User: The target is the crossover junction endodeoxyribonuclease RusA, from unclassified Caudoviricetes.

Target sequence: MSNYKFEMPWPPTVNHYHQPARVNGKIRIVKGKDARQYAKACESHLAEIGVYNERIPEDTPLSMTLILHPPTNRKYDVDNRTKGIMDALSNANFYADDSQISQLKIIKGEKSKGGYVEVFISKLEKSI

Starting minibinder sequence: GKKYRVKFKLKKKYKSARRKVRRAARQLRRLEISERTFDRKIRRIRKRLKRSDKGFSSSMFHYSYIYEN

The two are predicted to dock like this:
């Protein structure tokens, strides 16, 4: 069983993750600027620490634990920060899709200047 | 057998901290310490950096390990 541990930058809130935008004269729901910037920053970041393009097969169920380290003492909801992290990993080809995550645990950690997230991922046994 | 791939990012100017990270990474790769002990060592190094450099932030130091059978 393989285990992955790595850290990621503090993600944008889910409230700004998808925004209405005018595209070719029509209103469409698209990823917001903050979400696009985060995904791009994560590509470079994950490459530097050896996690980019890991390509965990889509038939492998995963367990994910997140420890959130907010940049300030302001109150925050743990679920508002999760989607950006999961999408950034898919965009970096770490796994095929976040639907592979069968178990998710989110823990509020201590504040840290600049913010960051600890990510723990384990491959689960496939059903026989 | 069990093995770890360990990588980190930290600017070269933090020479003492980088040396401590490399030592901890070697210990983890040799299975001399647990993942929990490694994570604790990294947290101590991060705390020292924050105390010694007012401009240091969490985005300046990241690491990973990948455990393979």
């Amino acid at each position: 069983m393989s285990n992955y541990k790595f850290e990621m930058p503090w993600p944008p809130t889910v409230n700004h993750y998808h925004q209405p935008a005018r595209v070719n004269g029509k209103i469409r729901i698209v990823k917001g600027k903050d979400a696009r910037q985060y995904a791009k920053a994560c590509e470079s970041h994950l490459a530097e620490i050896g996690v980019y393009n890991e390509r965990i097969p889509e038939d492998t169920p995963l367990s994910m634990t997140l420890i959130l380290h907010p940049p300030t003492n302001r109150k925050y909801d743990v679920d508002n920060r999760t989607k950006g992290i999961m999408d950034a990993l898919s965009n970096a080809n770490f796994y095929a899709d976040d639907s592979q995550i069968s178990q998710l645990k989110i823990i509020k950690g201590e504040k840290s200047k600049g913010g960051y997230v600890e990510v723990f991922i384990s491959k689960l046994e496939k059903s026989i | 057998g069990k093995k770890y791939r360990v990588k980190f990012k930290l600017k070269k100017k933090y020479k003492s901290a980088r040396r401590k990270v490399r030592r901890a990474a070697r210990q983890l790769r040799r299975l001399e310490i647990s993942e929990r002990t490694f994570d604790r060592k990294i947290r101590r190094i991060r705390k020292r950096l924050k105390r010694s450099d007012k401009g240091f932030s969490s985005s300046m130091f990241h690491y990973s390990y990948i455990y393979e059978n």

Reply: All structures and outcomes here are computed predictions, untested by experiment.

User: What does R46P do in the binder's second helix?

Reply: Arg46 forms a salt bridge with target Glu7 and rests against target Tyr116. With proline, predicted affinity falls sharply. No reliable bound arrangement emerges, probably because proline both removes the charge and disrupts the helix. The starting design remains the baseline.

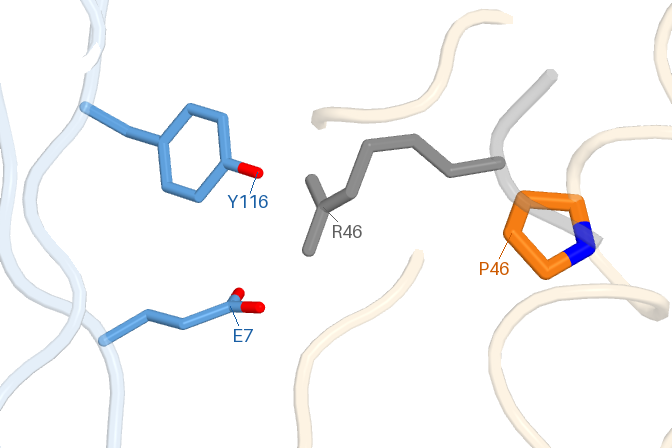
R46P near target Glu7 and Tyr116, with the old side chain gray, the new one orange and target residues blue. Each close-up shows one of several predicted models, with close polar atoms joined by dashes; the discussion ignores those that don't recur across predictions.

User: What about G55S, in the binder's loop?

Reply: Gly55 only grazes target Lys113. Predicted affinity is essentially unchanged, so the baseline stays. Serine makes the same marginal contact, and its hydroxyl seems to add nothing.

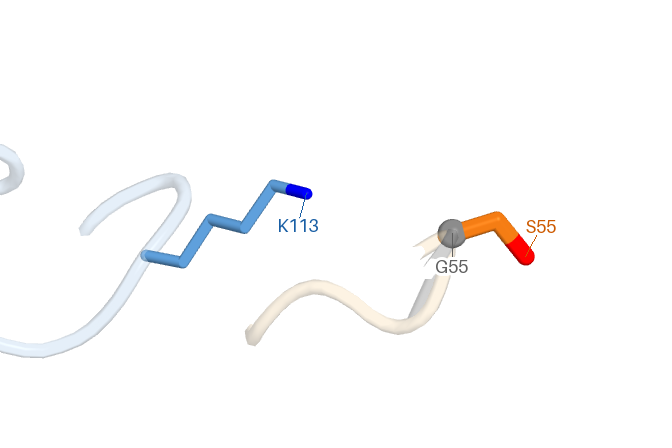
G55S beside target Lys113.

User: How do I42M and S59P fare together?

Reply: Neither Ile42, in the binder's second helix, nor Ser59, in its loop, touches the target consistently. The modelled interface improves, and this candidate becomes the baseline. Pro59 now sits against target Gly114, Met42 makes no lasting contact, and binder Tyr63 loses a backbone hydrogen bond to target Glu7. Proline may steady the loop, but neither mutation is tested alone.

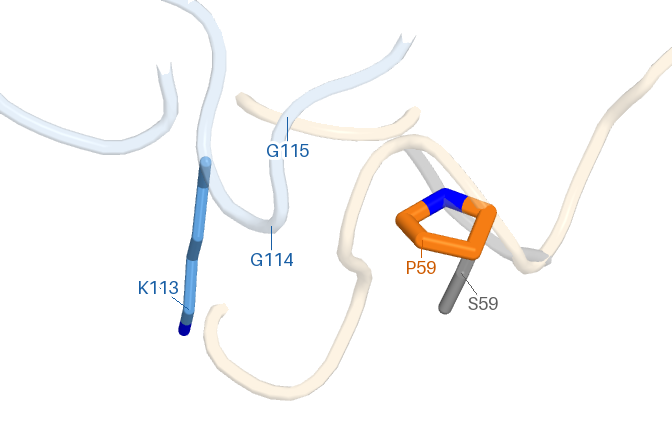
S59P with target Lys113, Gly114 and Gly115.

User: And K7M, in the binder's first strand?

Reply: Lys7 lies against target Ile49 and Gly50. The mutation is predicted to strengthen binding and is carried forward. Methionine keeps both contacts, although binder Lys9 loses its salt bridge to target Glu48. An uncharged, greasy side chain plausibly suits this nonpolar patch better.

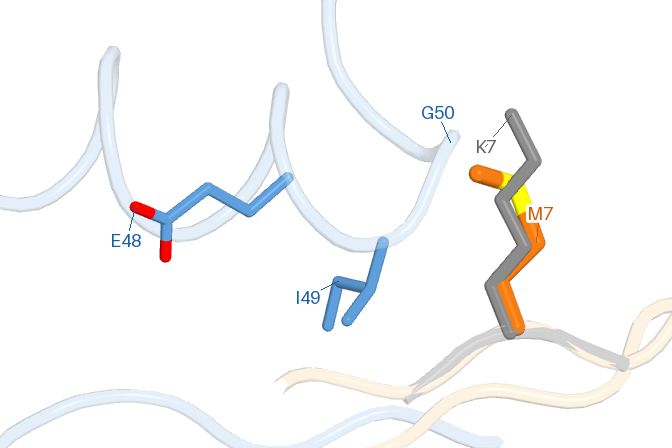
K7M with target Glu48, Ile49 and Gly50.

User: What happens with I66D, in the second strand?

Reply: Binder Ile66 leans on target Tyr4. Predicted affinity falls, and isoleucine stays. Aspartate still reaches the ring, but a charged group probably suits it poorly. Contacts also shift elsewhere: binder Lys9 regains its salt bridge, while binder Asp39 loses one with target Lys5.

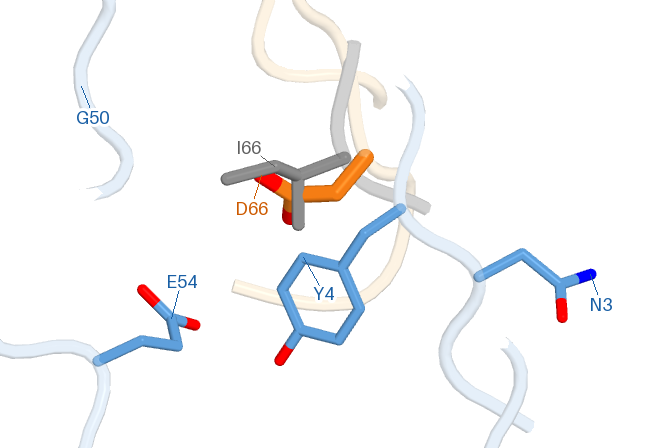
I66D among target Asn3, Tyr4, Gly50 and Glu54.

User: Suppose K54T is paired with I66Q.

Reply: In the binder's loop, Lys54 makes a backbone hydrogen bond to target Lys113, while Ile66 on the strand meets target Tyr4. The modelled interface deteriorates badly. Gln66 hydrogen-bonds to target Tyr4 and Glu54, but Thr54 only brushes target Gly114, and binder Ser57 and Ser58 lose contacts with target Lys113 and Ser112, respectively. A loosened loop may outweigh the new bonds, though either mutation could be responsible.

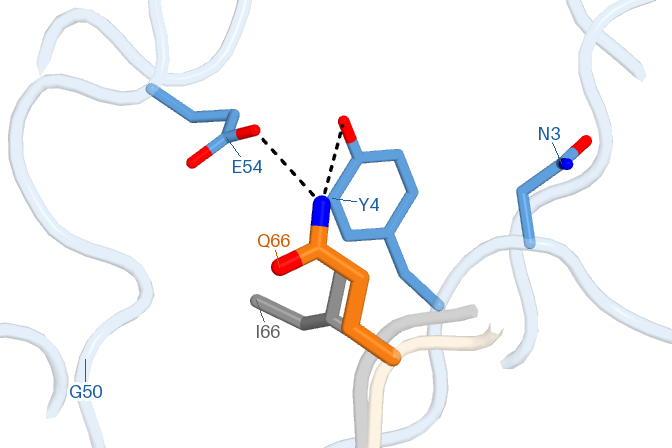
I66Q among target Asn3, Tyr4, Gly50 and Glu54.

User: What does Y63E do in the second strand?

Reply: In this baseline, binder Tyr63 contacts target Lys5 and Glu7, hydrogen-bonding to the first and pairing backbones with the second. Glutamate is predicted to weaken binding greatly. The binder can no longer be placed with confidence, perhaps because a broad ring gives way to a negative charge beside target Glu7.

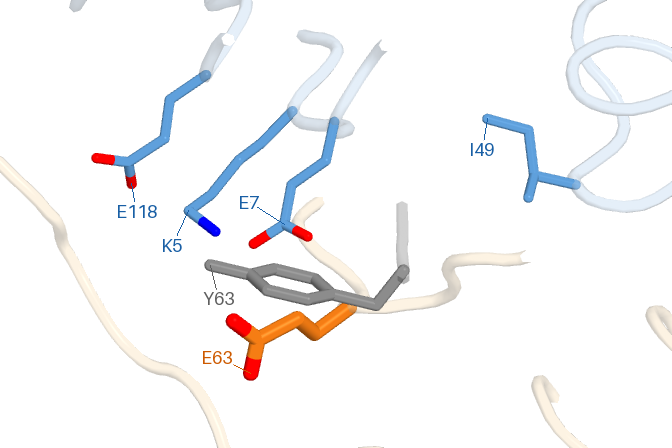
Y63E with target Lys5, Glu7, Ile49 and Glu118.

User: How about F56W together with I66D?

Reply: Binder Phe56, in the loop, skims target Lys113, and binder Ile66 contacts target Tyr4. Predicted affinity falls steeply, with no dependable complex to inspect. I66D alone is less damaging, which suggests that the bulky tryptophan adds a cost in this combination.

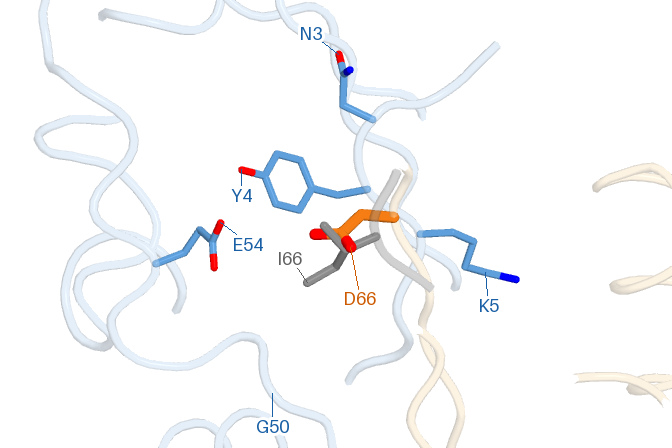
I66D overlaid on the baseline pose, with target Asn3, Tyr4, Lys5 and Glu54.

User: What comes of combining R46Y and S57V?

Reply: Binder Arg46 pairs with target Glu7 and hydrogen-bonds to target Tyr116, while the binder's loop residue Ser57 touches target Lys113. The modelled interface deteriorates severely, leaving the binder's position uncertain. As with R46P, losing the salt bridge is a plausible cause, but valine's share is unknown.

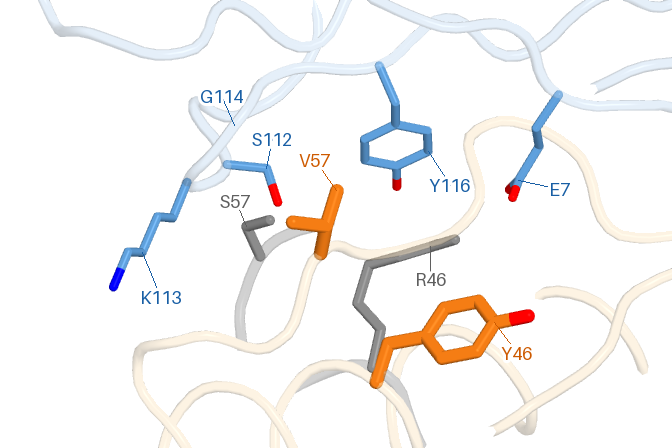
R46Y and S57V overlaid on the baseline pose, near target Glu7, Lys113 and Tyr116.

User: And Y65E, in the second strand?

Reply: Binder Tyr65 lies along target Lys5, and their backbones share a hydrogen bond. This candidate is predicted to weaken binding substantially and yields no trustworthy pose. Glutamate could in principle pair with lysine, but that apparently cannot replace the ring's packing and tyrosine's preference for strands.

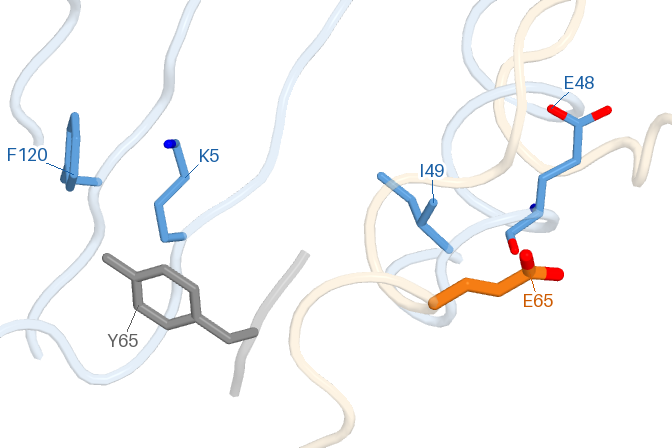
Y65E overlaid on the baseline pose, with target Lys5, Glu48, Ile49 and Phe120.

User: What if D39E comes with S64E?

Reply: Asp39, in the binder's second helix, forms a salt bridge with target Lys5. Ser64, in its second strand, nestles against target Phe6 and Ile49 and hydrogen-bonds to the latter's backbone. Predicted affinity falls a long way, and no clear binding mode remains. Position 39 keeps its charge, so crowding at 64 seems the likelier cause, though the two are not separated.

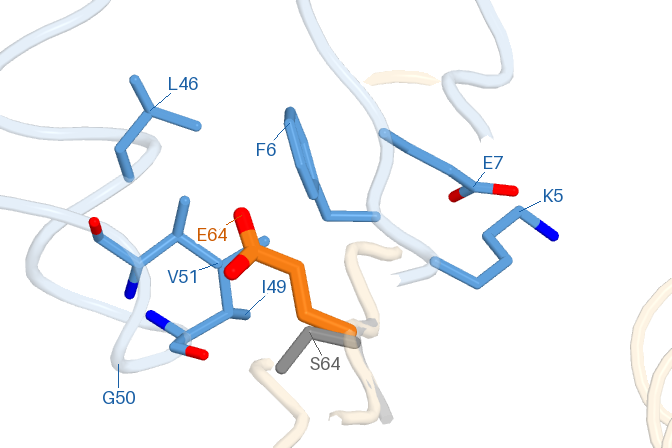
S64E overlaid on the baseline pose, near target Phe6, Ile49 and Val51.

User: How does S64V do?

Reply: It replaces the serine hydroxyl that bonds to the backbone of target Ile49, beside target Phe6. The modelled interface deteriorates markedly, and the new contacts cannot be read reliably. Valine's side chain cannot make that bond, and its branching may fit poorly.

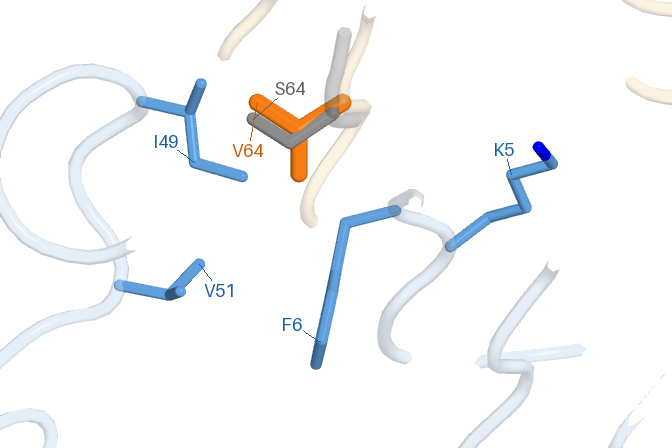
S64V with target Lys5, Phe6, Ile49 and Val51.

User: What is the effect of I66V?

Reply: This trims one carbon from the isoleucine resting on target Tyr4. Predicted affinity falls, so the baseline holds. Valine still touches the ring, but binder Arg43 loses its salt bridge to target Glu118, and binder Tyr67 leaves target Met1. Isoleucine's extra reach may seat the strand better.

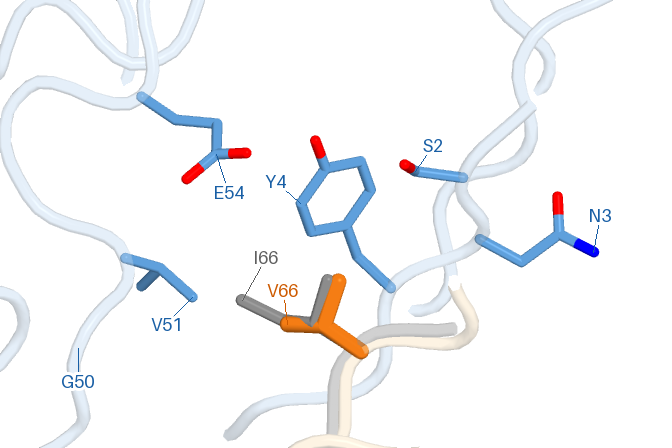
I66V near target Asn3, Tyr4, Val51 and Glu54.

User: And S64L?

Reply: Binder Ser64, as before, sits against target Phe6 and Ile49. Leucine is predicted to weaken binding drastically, with no convincing placement of the binder. Taken with valine and the glutamate candidate, this suggests that the site needs small size, a hydroxyl or both, despite its nonpolar neighbours.

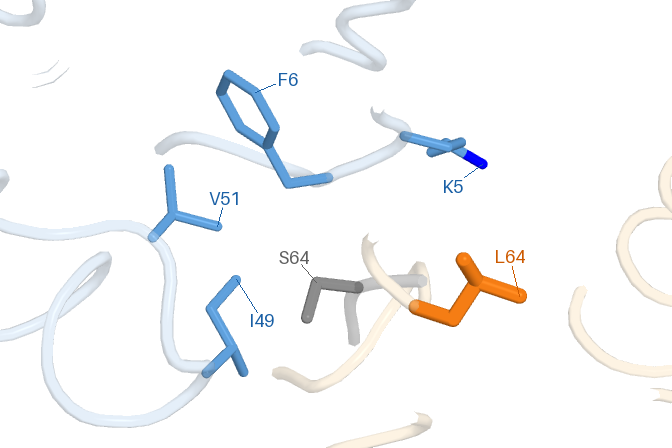
S64L overlaid on the baseline pose, with target Lys5, Phe6, Ile49 and Val51.

User: What about R5F, in the first strand?

Reply: Binder Arg5 makes only glancing contact with target Gly50 and Glu54 in the baseline. Predicted affinity rises, making this candidate the new baseline. Phe5 has no persistent target contact. Elsewhere, binder Lys47 gains a salt bridge to target Glu110 and binder Glu68 gains hydrogen bonds to target Ser2, while binder Tyr67 loses touch with target Met1. The effect may be indirect; the contacts do not show how it arises.

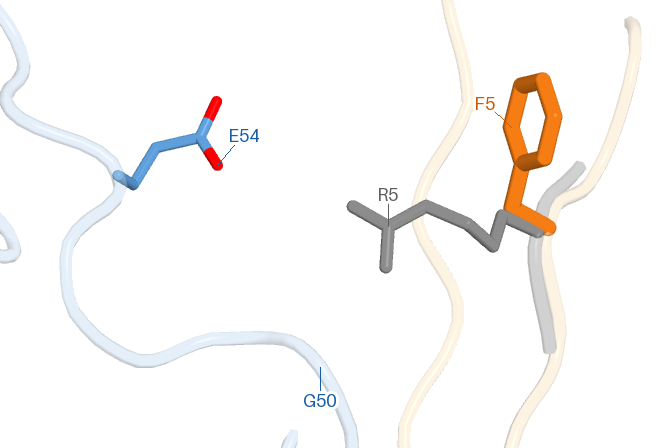
R5F with target Gly50 and Glu54.

User: How does a candidate with Y65W and N69Q compare?

Reply: In the binder's second strand, Tyr65 and Asn69 pair backbones with target Lys5 and Met1, respectively, and the tyrosine also rests on that lysine. The modelled interface deteriorates sharply, and no credible pose is found. Tryptophan may be too large here, although glutamine could also contribute.

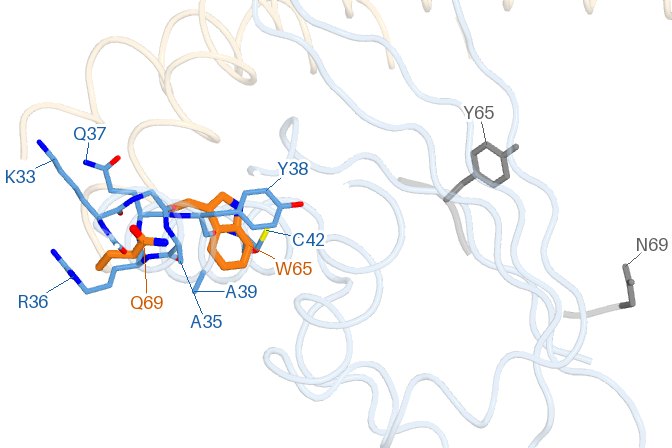
Y65W and N69Q overlaid on the baseline pose, with target Gly32 through Ala39 and Cys42.

User: What happens with F61Y plus Y65N?

Reply: Phe61, in the binder's loop, hardly reaches target Glu7, while binder Tyr65 covers target Lys5. Predicted affinity falls heavily, and the bound geometry is unresolved. Every candidate replacing Tyr65 fares poorly, which points to the loss of that tyrosine, though F61Y is not tested alone.

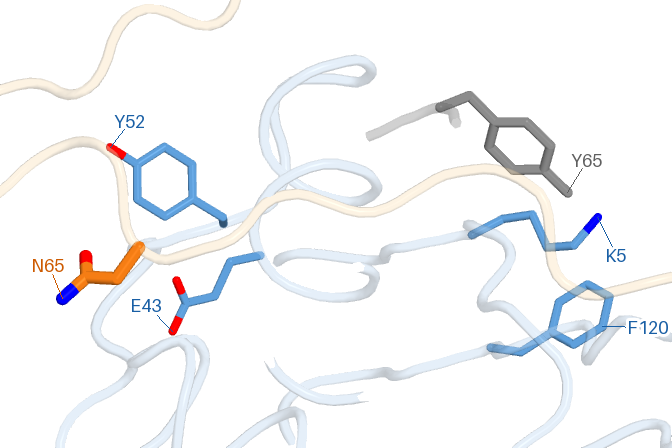
Y65N overlaid on the baseline pose, with target Lys5, Glu43, Tyr52 and Phe120.

User: What does Y63Q do?

Reply: Binder Tyr63 hydrogen-bonds to target Lys5 and lies against target Glu7. The mutation is predicted to weaken binding severely, again without a reliable complex. Since neutral glutamine suffers as glutamate does, the missing ring is a likelier explanation than charge repulsion alone.

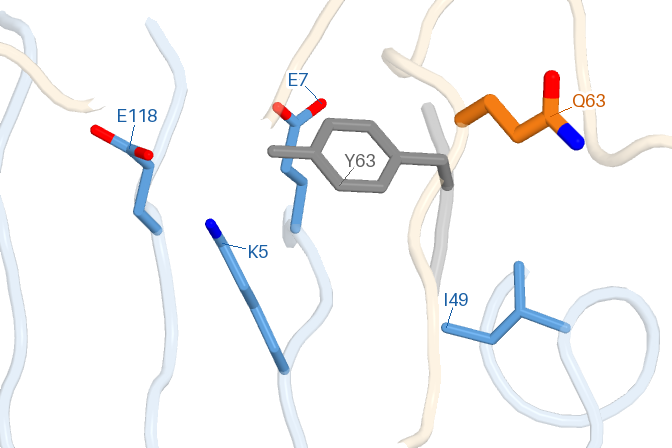
Y63Q with target Lys5, Glu7, Ile49 and Glu118.

User: Which candidate ranks highest overall?

Reply: The one carrying R5F, K7M, I42M and S59P. Its interface is modelled with confidence, and its predicted affinity is far above the starting design's.

Final sequence: GKKYFVMFKLKKKYKSARRKVRRAARQLRRLEISERTFDRKMRRIRKRLKRSDKGFSSPMFHYSYIYEN

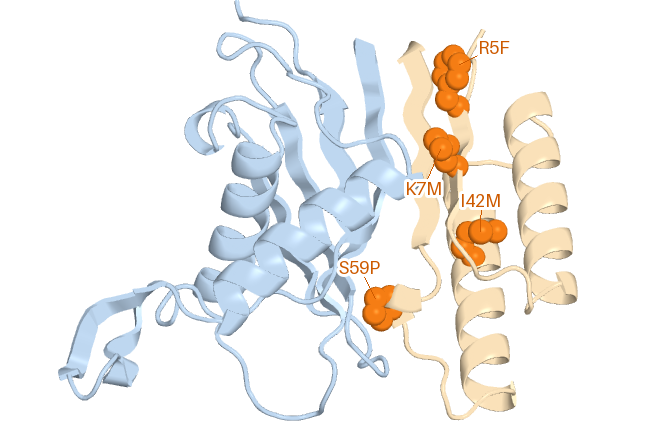
The whole final complex, with the target pale blue, the binder pale orange and side chains that differ from the start as orange spheres.

User: So what does this target want from a binder?

Reply: The predictions favor a binder strand that pairs with the backbone of the target's N-terminal strand. It carries tyrosines at 63 and 65 against target Glu7 and Lys5, a small hydrogen-bonding serine at 64, and isoleucine at 66 against target Tyr4. Nearby, nonpolar methionine at binder position 7 suits target Ile49.

The binder's second helix supplies complementary charges, notably Arg46 opposite target Glu7, while its loop follows target Ser112 to Gly114. Binder Phe5 is also favored, as are Met42 and Pro59 as a pair.

The predictions argue against replacing either tyrosine, enlarging Ser64, shortening or charging Ile66, or giving up Arg46.